User: A tyrosine sits right beside an arginine in one loop of bacterial purine nucleoside phosphorylase. How does this nanobody meet that part of the target?

Target sequence: MSRPLSPAARAPRHRGARALFTGRDGGVSTGDHASLNLARHVGDDEAAVERNRALLAVEMGAPLVFVDQVHSADVHVLPSSGEVPVLTADALVTDRRDVALAIMVADCLPVLLSDPEAGVVAVAHAGRQGLLGGVLQNTVQAMQGRGARPERLEVSIGPSICGACYEVPESMREETAAQLPAARATTSWGTPALDLRAGAVAVLDAAGVPREAIAAEAPCTLEDERFFSYRRSSRTGRFAGVLRRE

Starting nanobody: EVQLQASGGGFVQPGGSLRLSCAASGYLSGYLTMGWFRQAPGKEREFVSAILLLRSGNTYYADSVKGRFTISRDNSKNTVYLQMNSLRAEDTATYYCAPSEGDDGGPDERLYDYWGQGTQVTVSS

Backbone model:
């Protein structure tokens, strides 16, 4: 119980920031949420969630900041100092050093973004709806409003459901691909799918982020049991991408 | 535009069974999940069960109904069913079905749309 929390997947280097992706292990939750569940509204014991969040805050060296995620394209730019209210949004942006931004997922894309020169960090939740709705574009735009530049961004796309596993109805694939061709995929068993990671890379590239600055290789949450996956389990927890400016 | 009709409710004695239906009369394009919720008088709406609208069709259940209720669907009829067995007095409620665009079709009712007319289930002690 006294061991430091180890990341389940490492983010590539975010210069001037601390970055990690959590997994299932290292918490106090039991049953379907075992063990490092971070989400309050998935049927877990609230005391266990608070304990798990406290463990992660110790690892990050700062209080965690979350949003009330609803698969929107909305971005919360933190106040420059003081207490941070919990807003309904799907991305967070700050230049503060005294908080760690957290974004929770179980299959959707957890995206970490930083501009080490401007000292701006962001996290975003990009599922199918948010990705098509522009959550990543809005996040980059909000970071630019704080002095970031797309050509300087360092981006990590963490553990998420991969294009070989993310089965969707055929009509959904065709409608999505009409807007975002890069997301068109087929599962490894031959059914219609979406590759949200490829879609996110295309969106970020179009926003001016160099492709070589986008790390999108990560475990598939459906296939890798070290991560919570809603597509794998009937009840499950959430893990997070976390980023703190140092 | 999607129109949902929940049906199959009624009066039943404890230990009995009912089968609810949720028929959609429009396109479910853009929706991944169909969910069942219930609301007893004076209580908040609560999650019962959900199914992914895929051939593999993962299913989800609230703890209070797990093992007693079974959700299923018939793609050819665009219909989702809730088979309710071993009914108890605490299962008395109005039952609603609704679709969700999200693929985490769990208990968060904020992610569901187009709440139709409910169907009353009454389990008399």
């Amino acid at each position: 119980m006294s061991r430091p929390l180890s990341p389940a997947a490492r983010a590539p280097r975010h210069r001037g920031a601390r970055a990690l992706f959590t997994g299932r292990d290292g918490g106090v939750s039991t049953g379907d949420h075992a063990s490092l569940n971070l989400a309050r509204h998935v049927g877990d014991d609230e005391a266990a969630v608070e304990r798990n969040r406290a463990l992660l805050a110790v690892e990050m060296g700062a209080p965690l900041v979350f949003v009330d995620q609803v698969h929107s394209a909305d971005v919360h730019v933190l106040p420059s100092s003081g207490e941070v209210p919990v807003l309904t949004a799907d991305a967070l942006v700050t230049d503060r050093r005294d908080v760690a931004l957290a974004i929770m997922v179980a299959d959707c894309l957890p995206v970490l973004l930083s501009d080490p020169e401007a000292g701006v960090v962001a996290v975003a939740h990009a599922g199918r709806q948010g990705l098509l709705g522009g959550v990543l574009q809005n996040t980059v735009q909000a970071m630019q409003g704080r002095g970031a530049r797309p050509e300087r961004l360092e981006v990590s796309i963490g553990p998420s459901i991969c294009g070989a596993c993310y089965e969707v109805p055929e009509s959904m694939r065709e409608e999505t691909a009409a807007q975002l061709p890069a997301a068109r995929a087929t599962t490894s068993w031959g059914t219609p799918a979406l590759d949200l990671r490829a879609g996110a890379v295309a969106v970020l590239d179009a926003a001016g982020v160099p492709r070589e600055a986008i790390a999108a290789e990560a475990p598939c949450t459906l296939e890798d049991e070290r991560f919570f996956s809603y597509r794998r389990s009937s009840r499950t927890g959430r893990f997070a991408g976390v980023l703190r400016r140092e | 535009e999607v129109q949902l009709q929940a049906s199959g409710g009624g009066f039943v004695q404890p230990g009995g069974s009912l089968r609810l239906s949720c028929a959609a009369s429009g396109y479910l394009s853009g929706y991944l999940t169909m969910g069942w919720f219930r609301q007893a008088p004076g209580k908040e709406r609560e999650f019962v069960s959900a199914i992914l609208l895929l051939r593999s069709g993962n299913t989800y259940y609230a703890d209070s109904v797990k093992g007693r209720f079974t959700i299923s669907r018939d793609n050819s009829k665009n219909t989702v069913y809730l088979q309710m067995n071993s009914l108890r007095a605490e299962d008395t409620a109005t039952y609603y079905c609704a679709p969700s665009e999200g693929d985490d079709g769990g208990p968060d009712e904020r992610l569901y749309d187009y709440w139709g007319q409910g169907t009353q289930v009454t389990v008399s002690s």

Model: The pair is target Y230 and R231. Binder D104 and G106 contact the tyrosine, while L52, N58 and D103 contact the arginine. All complexes here are models, so every outcome is a prediction rather than a measurement. Numbering runs sequentially along each chain, not by an antibody scheme. Each round mutates the binder and is compared with the baseline, the best design so far.

User: What does L52A+L53Y+G106D do?

Model: It underperforms badly in silico. In the baseline, L52 in CDR2 rests against target R231, L53 grazes target P169, and the backbone of G106 in CDR3 hydrogen-bonds to target Y230. The variant has no reliable pose, so the blame cannot be divided.

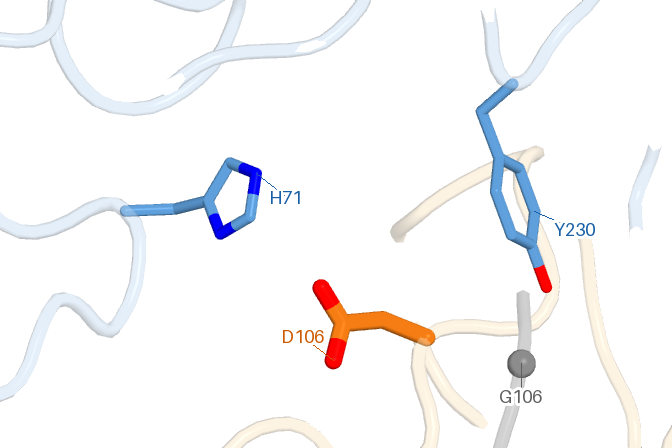
G106D near target H71 and Y230, with the old side chain gray, the new one orange and target residues blue. In every panel, a dashed line is a polar contact in that particular model; the text counts only contacts that most of the models share.

User: And L54N+D104V+P107S?

Model: It is far inferior by the score. L54 in CDR2 lies against target E167, V168 and P169, and in CDR3, D104 meets target Y230 while P107 brushes target H41. No trustworthy placement emerges. Making a packed leucine polar is one possible cause.

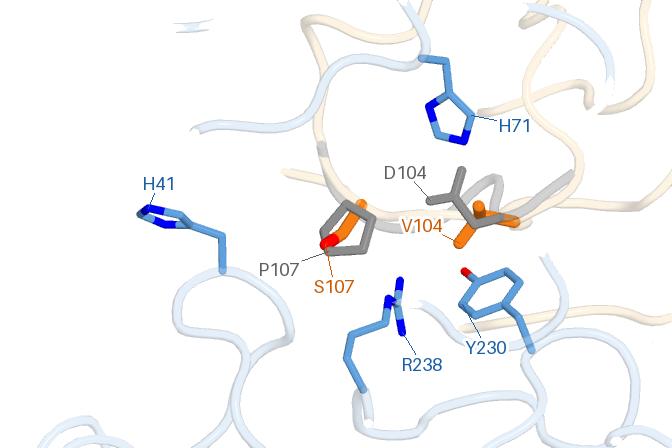
D104V+P107S laid onto the earlier pose, with target H41, H71, Y230 and R238.

User: How about L111T?

Model: It is level by the score, so the baseline stays. This CDR3 leucine touches target V70, whereas the smaller threonine finds no lasting partner. Binder S29 and E101 also swap hydrogen-bond partners. The V70 contact seems dispensable.

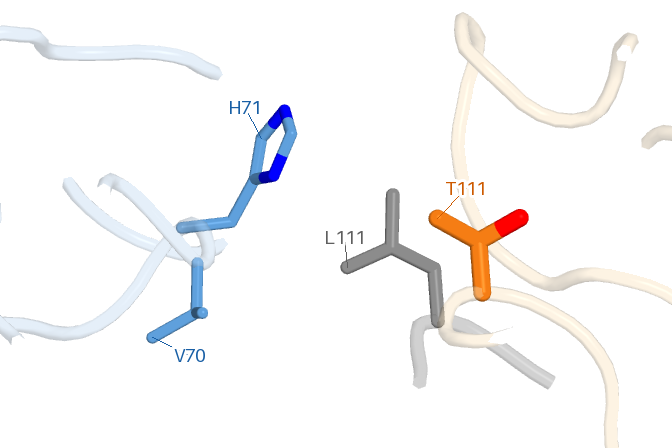
L111T with target V70 and H71.

User: What comes of D104I+R110N?

Model: The pair underperforms heavily in silico. It removes two CDR3 charges: D104, next to target Y230, and R110, which forms a salt bridge with target D68. Either loss could explain why the binder cannot be placed with confidence.

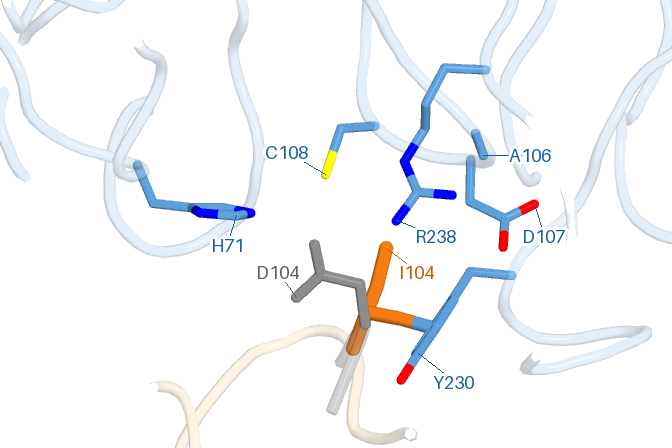
D104I with target H71, D107, Y230 and R238.

User: And Y31V+L53R+D103Y?

Model: That is inferior by the score, and its pose is uncertain. Y31 in CDR1 and L53 only skim target M172 and P169, but D103 in CDR3 pairs with target R231. Tyrosine cannot supply that negative charge, which makes it a suspect.

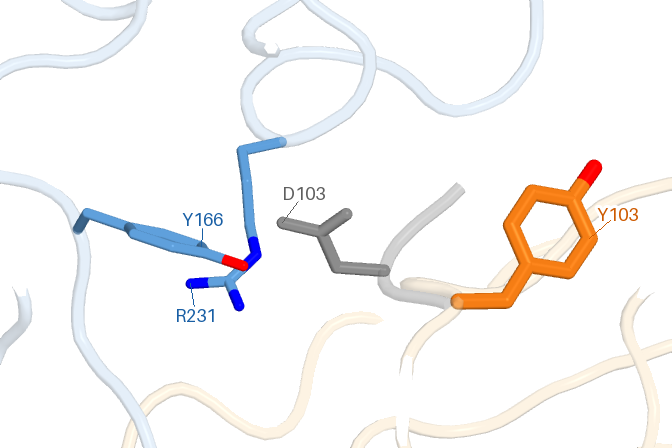
D103Y with target Y166 and R231.

User: What about G106S alone?

Model: It underperforms by a wide margin in silico. The glycine backbone hydrogen-bonds to target Y230, and with serine no dependable pose remains. The loop probably needs glycine's small size or unusual backbone angles, which would also fit the variant carrying G106D.

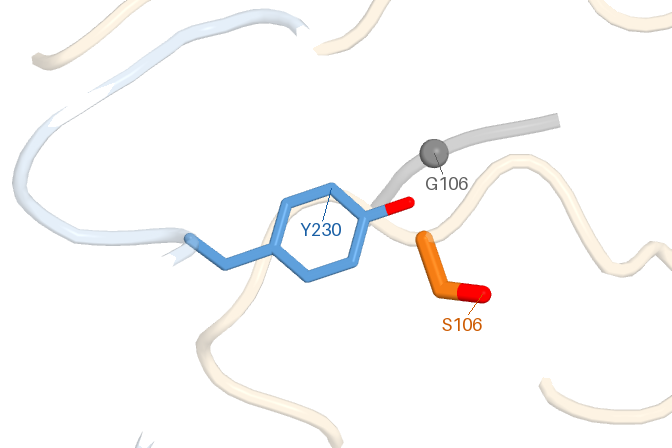
G106S with target Y230.

User: How does E101L+D103Y+L111I fare?

Model: By the score it is far inferior, with no convincing pose. Within CDR3 it replaces the glutamate bonded to target Q129, the aspartate paired with target R231 and the leucine on target V70. D103Y again accompanies a decline, but is not isolated.

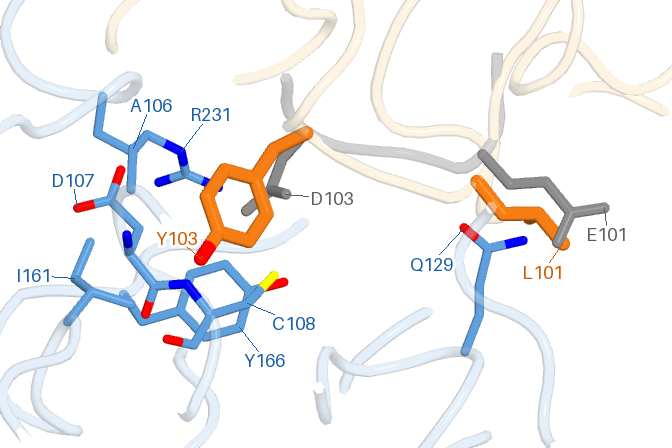
D103Y+E101L with target Q129, I161, Y166 and R231.

User: And G102V?

Model: It strongly outperforms in silico and becomes the baseline. Glycine offers target Q129 a backbone hydrogen bond, whereas valine nestles against both H71 and Q129. Binder E101 loses its hold on Q129, but filling space beside CDR3 with a nonpolar group apparently outweighs that.

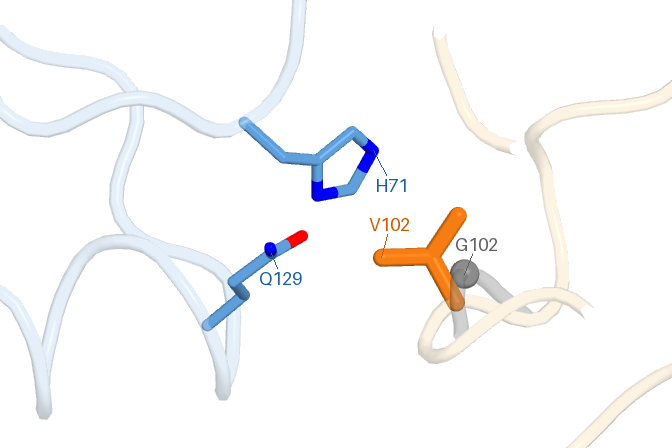
G102V with target H71 and Q129.

User: What does G30S+L32I do in CDR1?

Model: It is superior by the score and is carried forward. Position 30 trades a backbone bond to target R128 for a hydrogen bond to target E175, an acid well suited to a hydroxyl. Isoleucine keeps leucine's contacts with target P169 and M172 and adds V168. Elsewhere, binder S29 and D103 gain bonds to target S171 and Y166. Either mutation, or both, may be responsible.

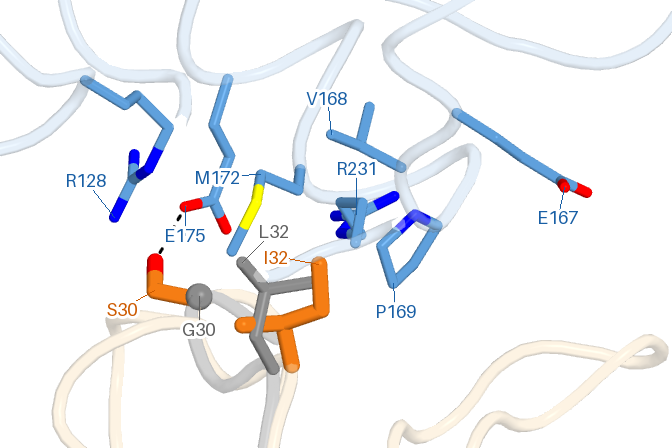
G30S+L32I with target R128, V168, P169, M172 and E175.

User: And N58L?

Model: The score is essentially unchanged, and N58 stays. This CDR2 asparagine hydrogen-bonds to the backbone of target R231, while leucine leans on Y230 and R231. Packing seems a fair exchange for the bond.

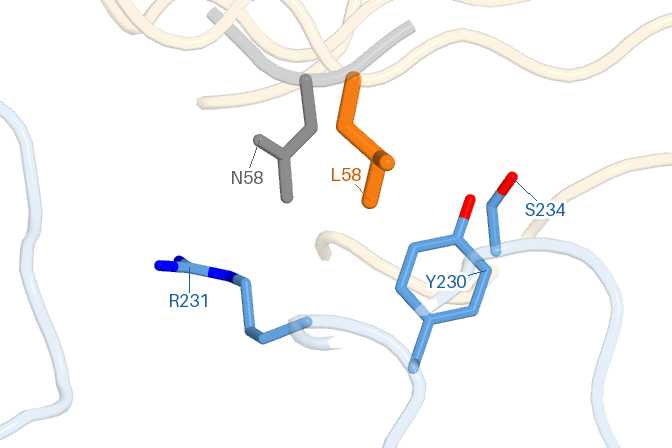
N58L with target Y230, R231 and S234.

User: What about S29G+E101Q+G105S?

Model: It outperforms in silico, giving a new baseline. Position 29 keeps its backbone bond to target S171, gives up its bond to E175 and gains a backbone-to-backbone bond with M172. Binder Y27 now engages target E175. Q101 hydrogen-bonds to target R128, which the glutamate only grazes, as does binder S30. Position 105 has no stable contact before or after. The richer hydrogen bonding may explain the gain, though no mutation can be singled out.

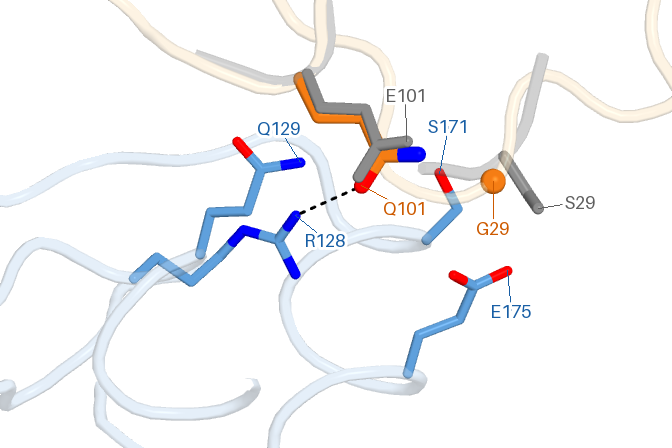
S29G+E101Q with target R128, Q129, S171 and E175.

User: And N58S+D103Q+R110W?

Model: It is greatly inferior by the score and yields no reliable pose. Besides changing the asparagine bonded to the target's R231 backbone, it removes the charges behind two salt bridges, D103 to target R231 and R110 to target D68. That double loss is a plausible cause.

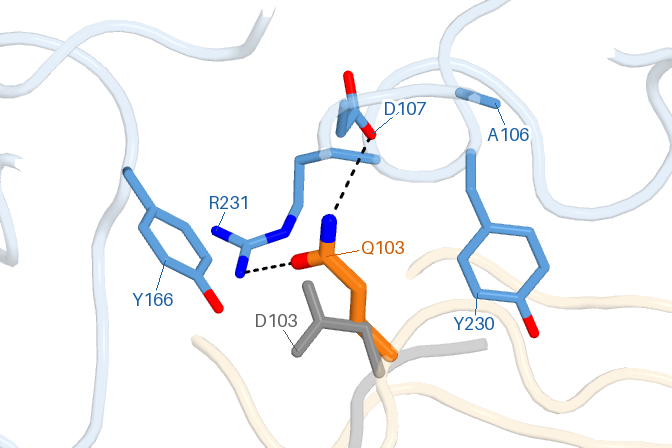
D103Q with target Y166, Y230 and R231.

User: How does S30E+L54M+R110L do?

Model: In silico it underperforms sharply. S30 bonds to target R128 and E175, whereas glutamate puts a negative charge near E175, and binder Y27 loses its bond there. L110 cannot pair with target D68. Methionine keeps the contacts of L54, so the charge changes look the likelier culprits.

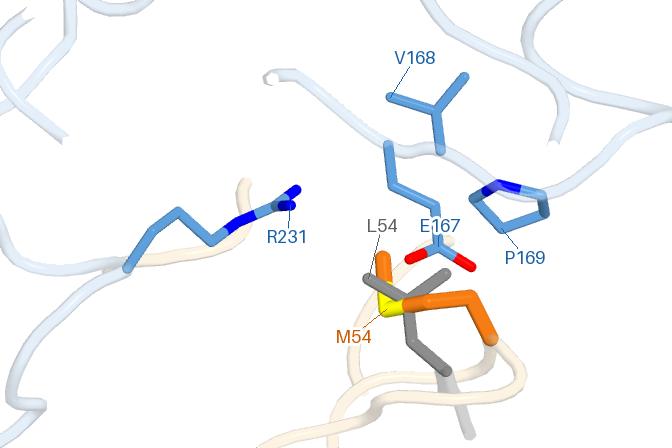
L54M with target E167, V168, P169 and R231.

User: And V102I?

Model: It ties by the score, so valine stays. Both side chains sit against target H71 and Q129, and the extra carbon brings no evident benefit.

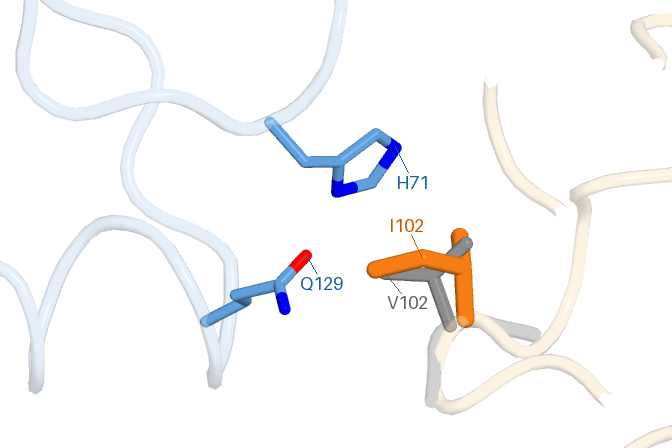
V102I with target H71 and Q129.

User: What happens with I32R+L54Q+D104S?

Model: It is far inferior by the score, with no credible placement. I32 and L54 cover the largely nonpolar patch around target V168 and P169, which should suit polar replacements poorly. Serine also removes the charge of D104, which in this baseline pairs with target R238 and hydrogen-bonds to H71.

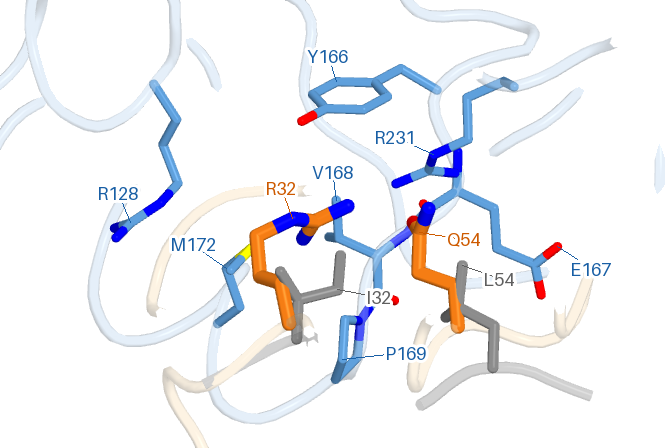
I32R+L54Q laid onto the earlier pose, with target E167, V168, P169 and M172.

User: And V102L?

Model: It underperforms in silico. Leucine still touches target H71 and Q129, so the local contacts do not explain the drop. Farther off, binder Y27 loses target S171 and E175. Valine and isoleucine both branch next to the backbone, and that shape may seat the binder better.

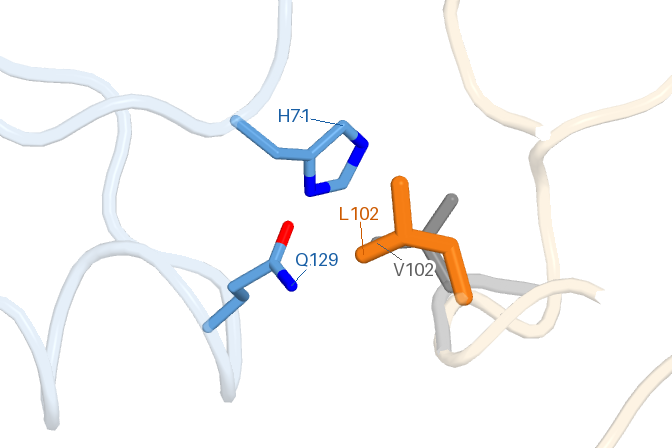
V102L with target H71 and Q129.

User: What about G29D+L54F?

Model: The pair is inferior by the score. Aspartate touches target S171 but lacks glycine's backbone bonds to S171 and M172, and binder Y27 again loses its contacts. Phenylalanine keeps target E167 and P169 but exchanges V168 for R231. Either added bulk could be at fault.

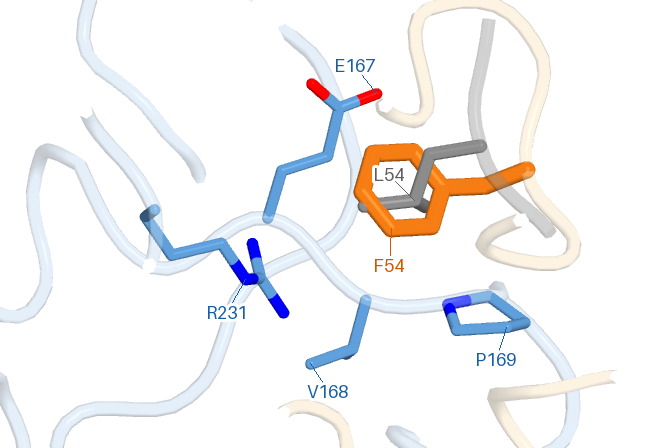
L54F with target E167, V168, P169 and R231.

User: Which design is best overall?

Model: The one carrying S29G+G30S+L32I+E101Q+G102V+G105S. It is far superior to the start by the score, and its interface is modelled with confidence.

Final nanobody: EVQLQASGGGFVQPGGSLRLSCAASGYLGSYITMGWFRQAPGKEREFVSAILLLRSGNTYYADSVKGRFTISRDNSKNTVYLQMNSLRAEDTATYYCAPSQVDDSGPDERLYDYWGQGTQVTVSS

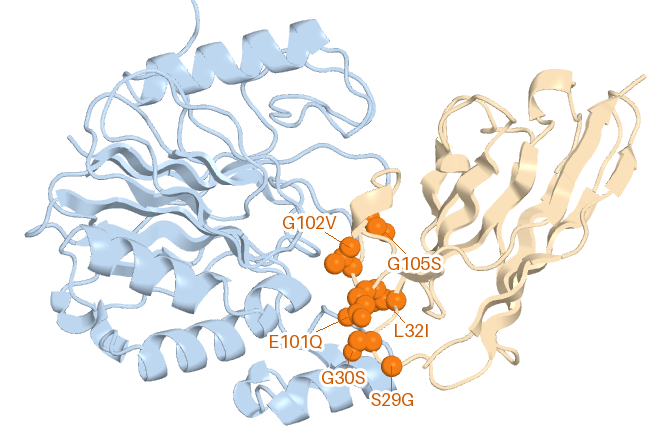
The final complex, target pale blue and binder pale orange, with side chains that differ from the start as orange spheres.

User: So what does this target want from a binder?

Model: The predictions favor valine or isoleucine at binder position 102, against target H71 and Q129, and glycine at 106. Single mutations support both. Combined mutations suggest nonpolar I32 and L54 over target V168 and P169, small G29 and S30 along the helix bearing target S171 and E175, and Q101 facing target R128. They also favor keeping binder D103, D104 and R110, opposite target R231, R238 and D68. Positions 58 and 111 tolerate the substitutions tried.

The predictions argue against leucine at 102, a side chain at 106, acids close to target E175, polar groups on the nonpolar patch, and removing the charges of those three salt bridges.